User: My target is a phage associated protein from Neisseria, and I have a 66-residue minibinder for it. What is the site like?

Target sequence: MAKSRSVQEQNRLQKEAVLNEACYWREHPQKIPPLVQTLIAQKNIDLQTCIFHDLYDSESMGGNWISGVVMTADYRVFDFEIEYDDFAAKRFVSLRWSDVTAQTNFSARNKGFGKGKGCLMKEVLQELNGLPPSGRQAV

Starting binder: SMTPKEKMIDFLIDSAIEDVAQAKEDFEESVKESGAGTPSDEHIKQFRRSLERIGHQLLISIALTL

Backbone model:
């Protein structure tokens, strides 16, 4: 079936999805998994100025890992995966921490598919960091 | 015509389907790069994790839209 969305509409919808998740973690920092909070602090990343994307704790599906993507205020992009054991304590076992900035698509135009994911994440990060604190955007 | 929320949910579903296809391609490439000829336990584990993340993100994104 032919796709009915314009490139502009696709860009808008994709950016809105990225923004919705980034806003959720900014508005609810206490819901960020404790292991992720510890990791971000250990990497000297400012939790108030970074954004998260695809943040997932597999516990709800019976798994033992957390995965996600974080973009820092200087637009570095890291893909990470934390393994833990023990349901209750979620004891840290291992970390994969990958700087994927070079692999991230920052193109503002991408051959009929609209903007690259890195471009959209950068736009979302700029918008969230450029706005003054408010009830809707307070962490 | 669809409402704005229906358009977003429809887009999120399409995006998840595309992500599954990409996860499959990534899995096949990883097996090929290893030279193993058949998938290893680690290849299968990473593929399953990718699919779980895609499904979870779809559900969360829908919930955030509603």
């Amino acid at each position: 079936m032919a796709k009915s969305r314009s490139v502009q509409e696709q860009n808008r919808l994709q950016k809105e999805a990225v923004l919705n998740e980034a806003c959720y973690w900014r508005e609810h920092p206490q819901k960020i998994p404790p292991l992720v909070q510890t990791l971000i602090a250990q990497k000297n990343i400012d939790l108030q100025t970074c954004i998260f994307h695809d943040l997932y704790d597999s516990e709800s599906m019976g798994g033992n890992w957390i995965s996600g993507v974080v973009m820092t205020a200087d637009y570095r992009v890291f893909d990470f995966e934390i393994e833990y054991d023990d349901f209750a304590a979620k004891r840290f076992v291992s970390l994969r921490w990958s700087d994927v900035t070079a692999q991230t698509n920052f193109s503002a135009r991408n051959k009929g598919f609209g903007k690259g994911k890195g471009c959209l994440m950068k736009e979302v990060l700029q918008e969230l960091n450029g706005l003054p604190p408010s009830g809707r955007q307070a962490v | 015509s669809m409402t704005p929320k229906e358009k977003m949910i429809d887009f999120l579903i399409d995006s998840a389907i595309e992500d599954v296809a990409q996860a499959k391609e990534d899995f096949e490439e990883s097996v090929k790069e290893s030279g193993a000829g058949t998938p290893s336990d680690e290849h299968i584990k990473q593929f399953r994790r990718s699919l779980e993340r895609i499904g979870h993100q779809l559900l969360i994104s829908i919930a955030l839209t509603l």

Advisor: The site has a helical stretch, from target Glu9 to Trp25, with Arg5 on a nearby loop. It also takes in loop residues such as Asp54, Tyr56 and Met61, and strands bearing Trp65, Ser67, Glu81 and Glu83. The binder's first helix faces Arg5 and the area around Leu13, while its second spans the strands, Tyr56 and Tyr24. All structures and binding effects discussed here are computed, not measured.

User: How does the F11D variant compare with the starting design in affinity?

Advisor: It is predicted to fall far short. Binder Phe11, in the first helix, rests against target Arg5, Leu13 and Gln14. With aspartate, no reliable bound arrangement emerges, probably because a small, charged group cannot replace the ring's nonpolar surface.

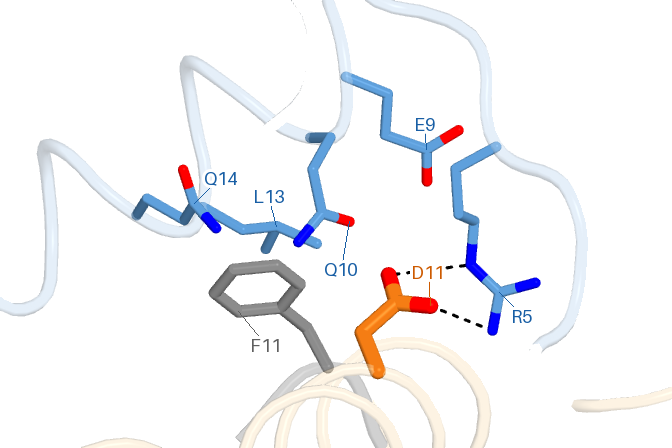
F11D is shown near target Arg5, Leu13 and Gln14, with the old side chain gray, the new one orange and target residues blue. Throughout, dashed lines are the polar contacts of just the one model drawn; the text follows the consensus of the predictions, so the two can differ.

User: Give a verdict on L12Q: tighter, looser or the same?

Advisor: Much looser, by prediction. Binder Leu12, in the first helix, only grazes target Ala17, and glutamine finds no lasting partner. The second helix also loses packing against target Glu81 and Trp65. Leucine may help hold the helices in position, since its own contact hardly explains so large an effect.

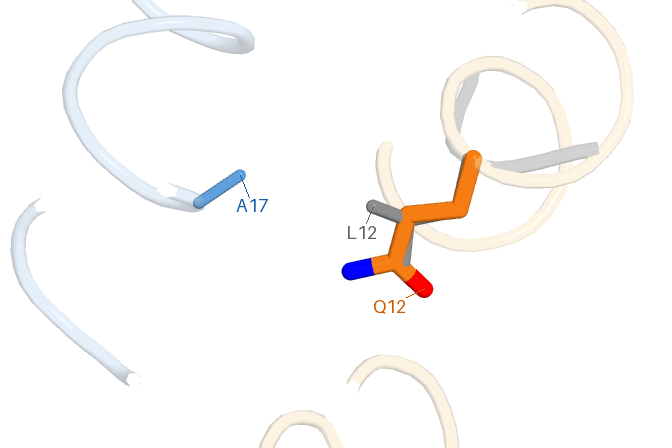
L12Q is shown beside target Ala17.

User: Does R49V make the binder stick better?

Advisor: No, modelled binding is worse. Binder Arg49, in the second helix, lies against target Trp65 and forms salt bridges with Glu81 and Glu83. Valine keeps none of these, presumably lacking both the reach and the charge for this acidic patch.

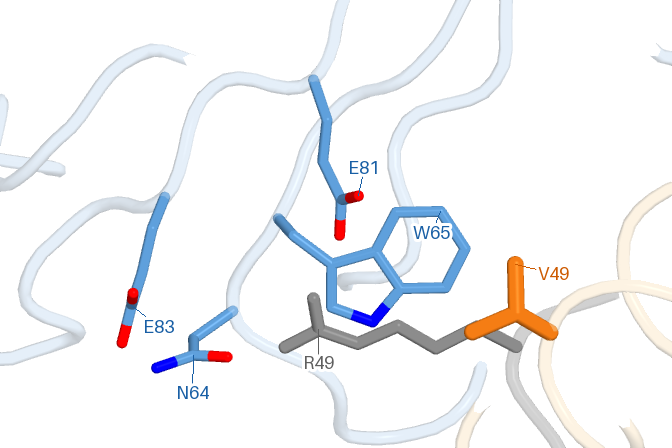
R49V is shown with target Trp65, Glu81 and Glu83.

User: Rate Q57N as positive, negative or null for affinity.

Advisor: Null, the prediction suggests. Binder Gln57, in the second helix, touches target Asp54. The shorter asparagine keeps that contact and adds a hydrogen bond to it, while binder Asp10 gains a backbone hydrogen bond with target Arg5. These additions bring no clear benefit, so the starting design stays.

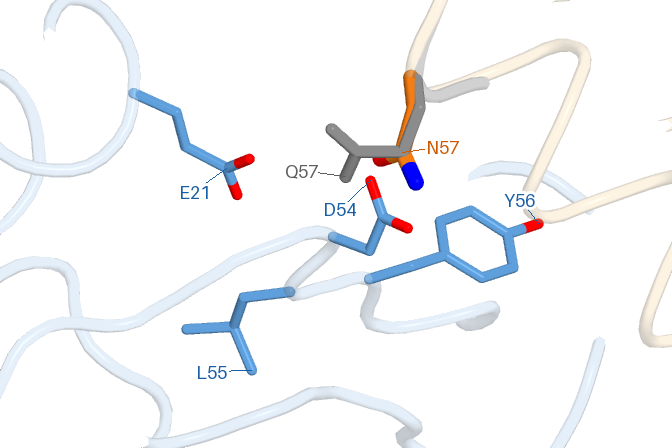
Q57N is shown with target Asp54, Leu55 and Tyr56.

User: How does R53K compare with the best design so far?

Advisor: It outperforms it in predicted affinity. Binder Arg53, in the second helix, contacts target Tyr56 and hydrogen-bonds to Ser67. Lysine does both, and also nestles against Asp54 and hydrogen-bonds to its backbone. Its smaller charged tip may fit this loop better. Nearby, binder Glu52 trades target Trp65 for Met61, and binder Arg49 loses packing against Glu81 but keeps the salt bridge. R53K is carried forward.

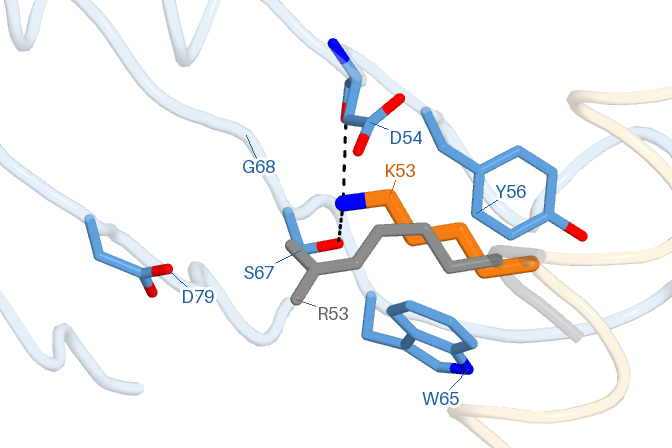
R53K is shown with target Asp54, Tyr56 and Ser67.

User: Is binding tighter, looser or the same with F11M?

Advisor: Looser, as modelled. Methionine meets the same target residues as phenylalanine, Arg5, Leu13 and Gln14, and contacts even appear elsewhere, including a salt bridge from binder Lys7 to target Glu9. The contacts do not explain the decline, though a flexible chain may fill this spot less well than a flat ring.

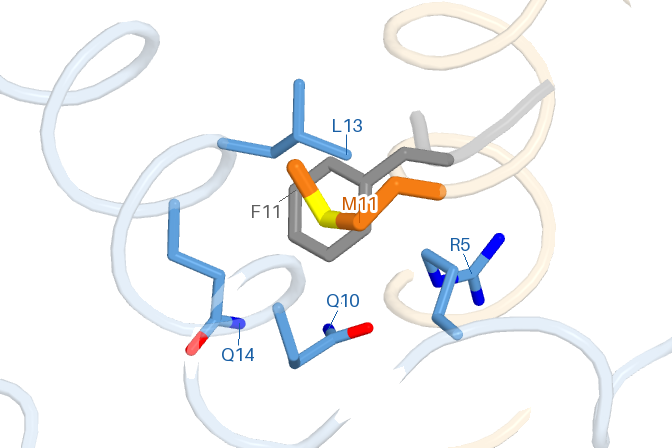
F11M is shown with target Arg5, Gln10, Leu13 and Gln14.

User: Would R49A improve the binder's hold?

Advisor: No, it is expected to weaken it greatly. Alanine gives up arginine's contacts with target Trp65, Glu81 and Glu83. Binder Lys45 also loses its salt bridge to Glu83, and binder Glu52 lets go of target Tyr56, suggesting that Arg49 steadies its neighbours too.

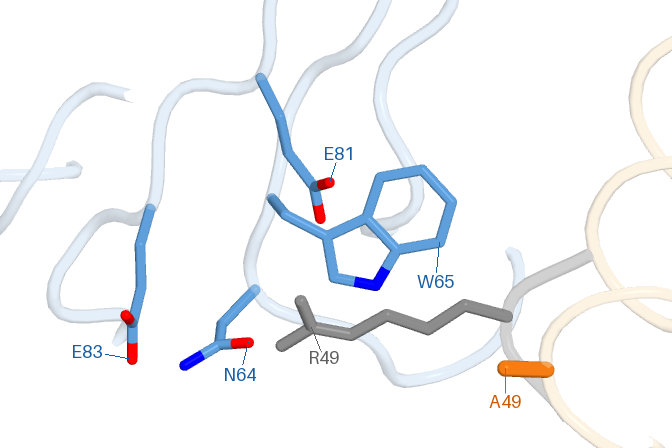
R49A is shown with target Trp65, Glu81 and Glu83.

User: Is F11Y positive, negative or null for affinity?

Advisor: Most likely null, by prediction. Tyrosine preserves the ring's contacts with target Arg5, Leu13 and Gln14 and also reaches Gln10. Taken with aspartate and methionine, this implies that the aromatic ring matters and the hydroxyl adds little. Phe11 stays.

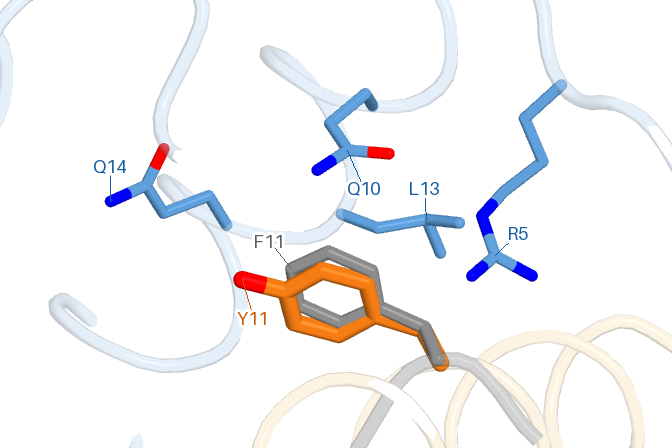
F11Y is shown with target Arg5, Gln10, Leu13 and Gln14.

User: How does the T65R variant fare against the best design so far?

Advisor: Its computed affinity falls short. Binder Thr65, near the end of the second helix, just brushes target Asn20, whereas arginine forms a salt bridge with Glu16. That contact does not account for the loss, but an exposed charge pair may not repay the cost of ordering a long side chain.

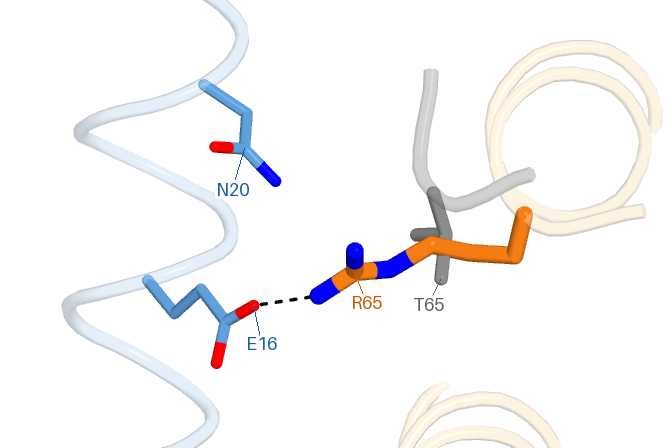
T65R is shown with target Glu16 and Asn20.

User: What is the verdict on E52M: tighter, looser or the same?

Advisor: Looser, in the prediction. Binder Glu52, in the second helix, hydrogen-bonds to target Tyr56 and sits against both it and Met61. Methionine touches Met61 and Trp65 but leaves Tyr56. Although binder Gln57 gains a hydrogen bond to the backbone of target Leu55, the lost link to Tyr56 seems to matter more.

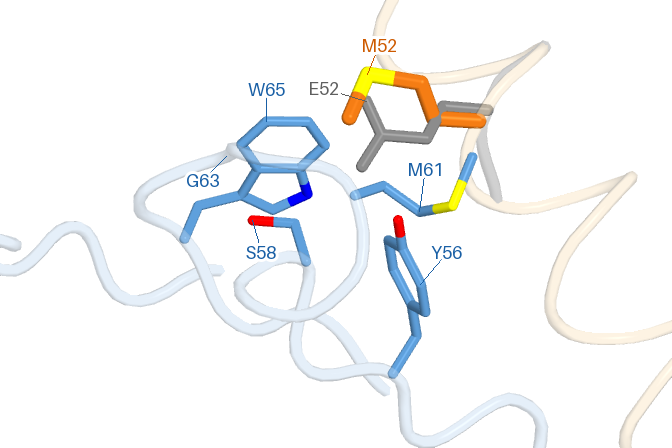
E52M is shown with target Tyr56, Met61 and Trp65.

User: Does E52P help the binder stick?

Advisor: No, predicted binding is far worse. Proline keeps only the contact with target Met61, and binder Lys53 loses its hydrogen bond to the backbone of target Asp54. Besides abandoning Tyr56, proline probably distorts the helix, since it has no backbone amide hydrogen to donate.

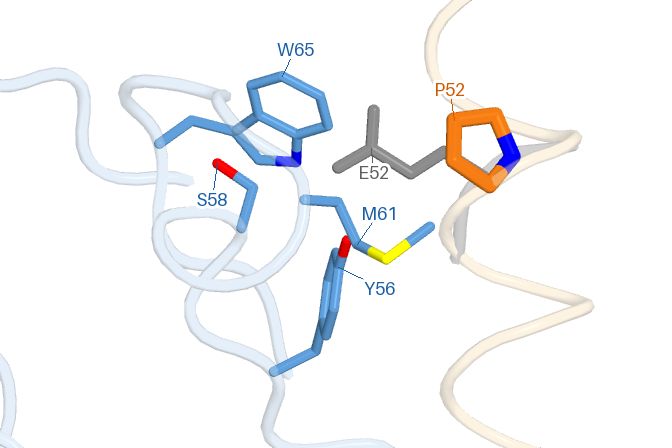
E52P is shown with target Tyr56, Met61 and Trp65.

User: How would you rate M8K: positive, negative or null?

Advisor: Strongly negative for modelled affinity. Binder Met8, in the first helix, leans on target Leu13 and Glu16, while lysine makes no persistent contact. A positive charge might seem suited to Glu16, but this position appears to depend on nonpolar packing.

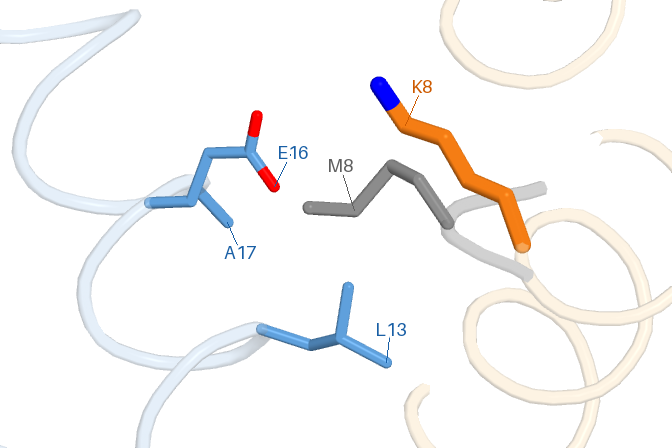
M8K is shown with target Leu13, Glu16 and Ala17.

User: And how does M8R compare with the best design so far?

Advisor: It falls far below it in predicted affinity. Arginine also loses methionine's contacts with target Leu13 and Glu16. In the other helix, binder Leu64 parts from target Tyr24 while binder Arg49 regains packing against Glu81, which suggests that the whole binder shifts.

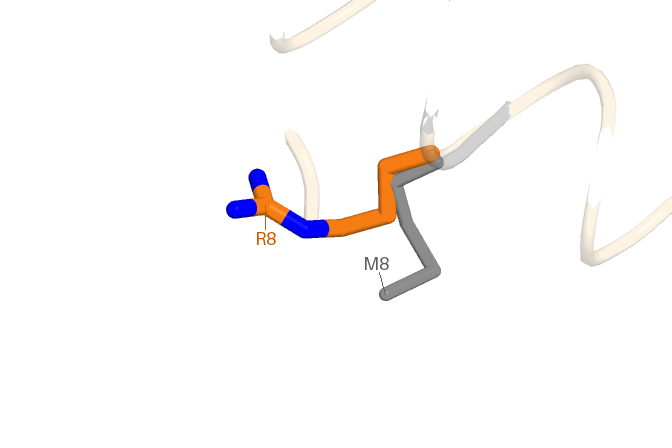
M8R is shown with the old binder laid onto the new pose, with no target residue near enough to draw.

User: Tighter, looser or the same with I60F?

Advisor: Tighter, by prediction. Binder Ile60, in the second helix, has no stable contact with the target. Phenylalanine reaches target Glu21 and Tyr24, and binder Leu64 gains contact with Glu21 as well. The larger ring plausibly fills a gap against the target's helix. I60F joins R53K in the best design so far.

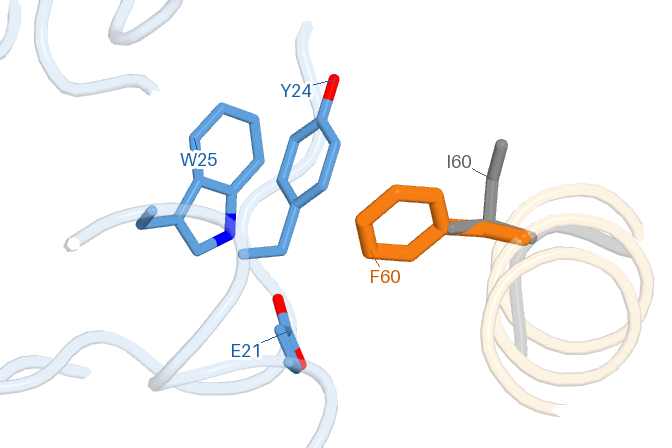
I60F is shown with target Glu21, Tyr24 and Trp25.

User: Does the D14Y substitution strengthen binding?

Advisor: No, computed binding stays roughly where it was. Binder Asp14, in the first helix, forms a salt bridge with target Arg5, whereas tyrosine settles against target Phe113. One interaction may offset the other, and Asp14 is kept.

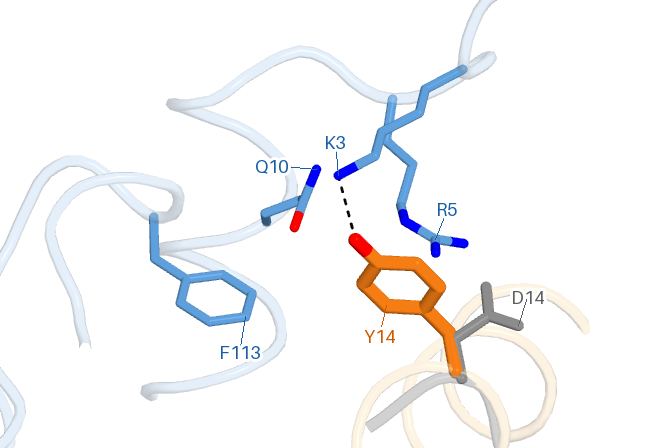
D14Y is shown with target Arg5, Gln10 and Phe113.

User: Rate D10E for affinity: positive, negative or null?

Advisor: Null is the expectation. Binder Asp10, in the first helix, makes a salt bridge and a backbone hydrogen bond with target Arg5. Glutamate retains only the salt bridge, so keeping the charge may be enough. The substitution is not adopted.

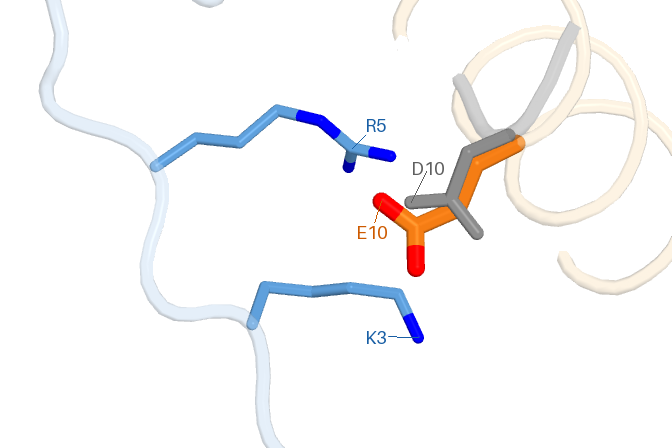
D10E is shown with target Lys3 and Arg5.

User: Which design is best overall?

Advisor: The variant carrying R53K and I60F. It is predicted to bind far better than the start, and its interface is modelled with confidence.

Final binder: SMTPKEKMIDFLIDSAIEDVAQAKEDFEESVKESGAGTPSDEHIKQFRRSLEKIGHQLLFSIALTL

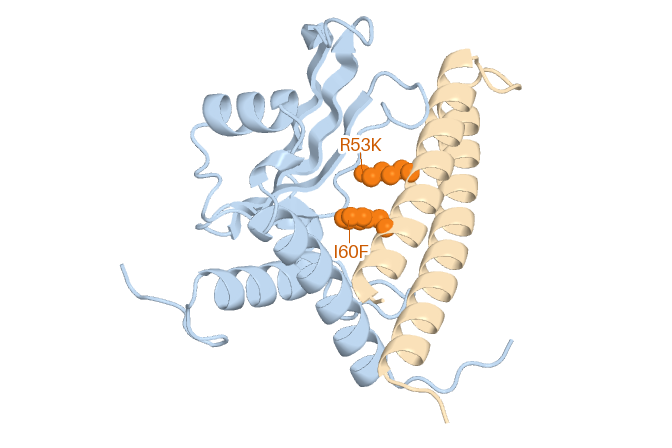
The final complex is shown with the target pale blue, the binder pale orange, and the R53K and I60F side chains as orange spheres.

User: What does this target want from a binder?

Advisor: On the binder's first helix, the predictions favor nonpolar Met8 and an aromatic ring at position 11, both against target Leu13. Leu12 is worth keeping, perhaps for structural support. Binder Asp10 and Asp14 pair with target Arg5, though glutamate at 10 or tyrosine at 14 does about as well.

On the second helix, they favor the long, positive Arg49 for target Glu81 and Glu83, a hydrogen-bond acceptor such as Glu52 for target Tyr56, Lys53 for target Asp54 and Ser67, and aromatic Phe60 for target Glu21 and Tyr24. Binder Lys45, His56 and Leu64 add contacts but are untested, and position 57 accepts either amide side chain.

They argue against positive charge at binder position 8, aspartate or methionine at 11, glutamine at 12, short nonpolar side chains at 49, methionine or proline at 52, and arginine at 65. An added contact alone does not assure better predicted binding: the favored substitutions keep what their position already touches while reaching more of the target.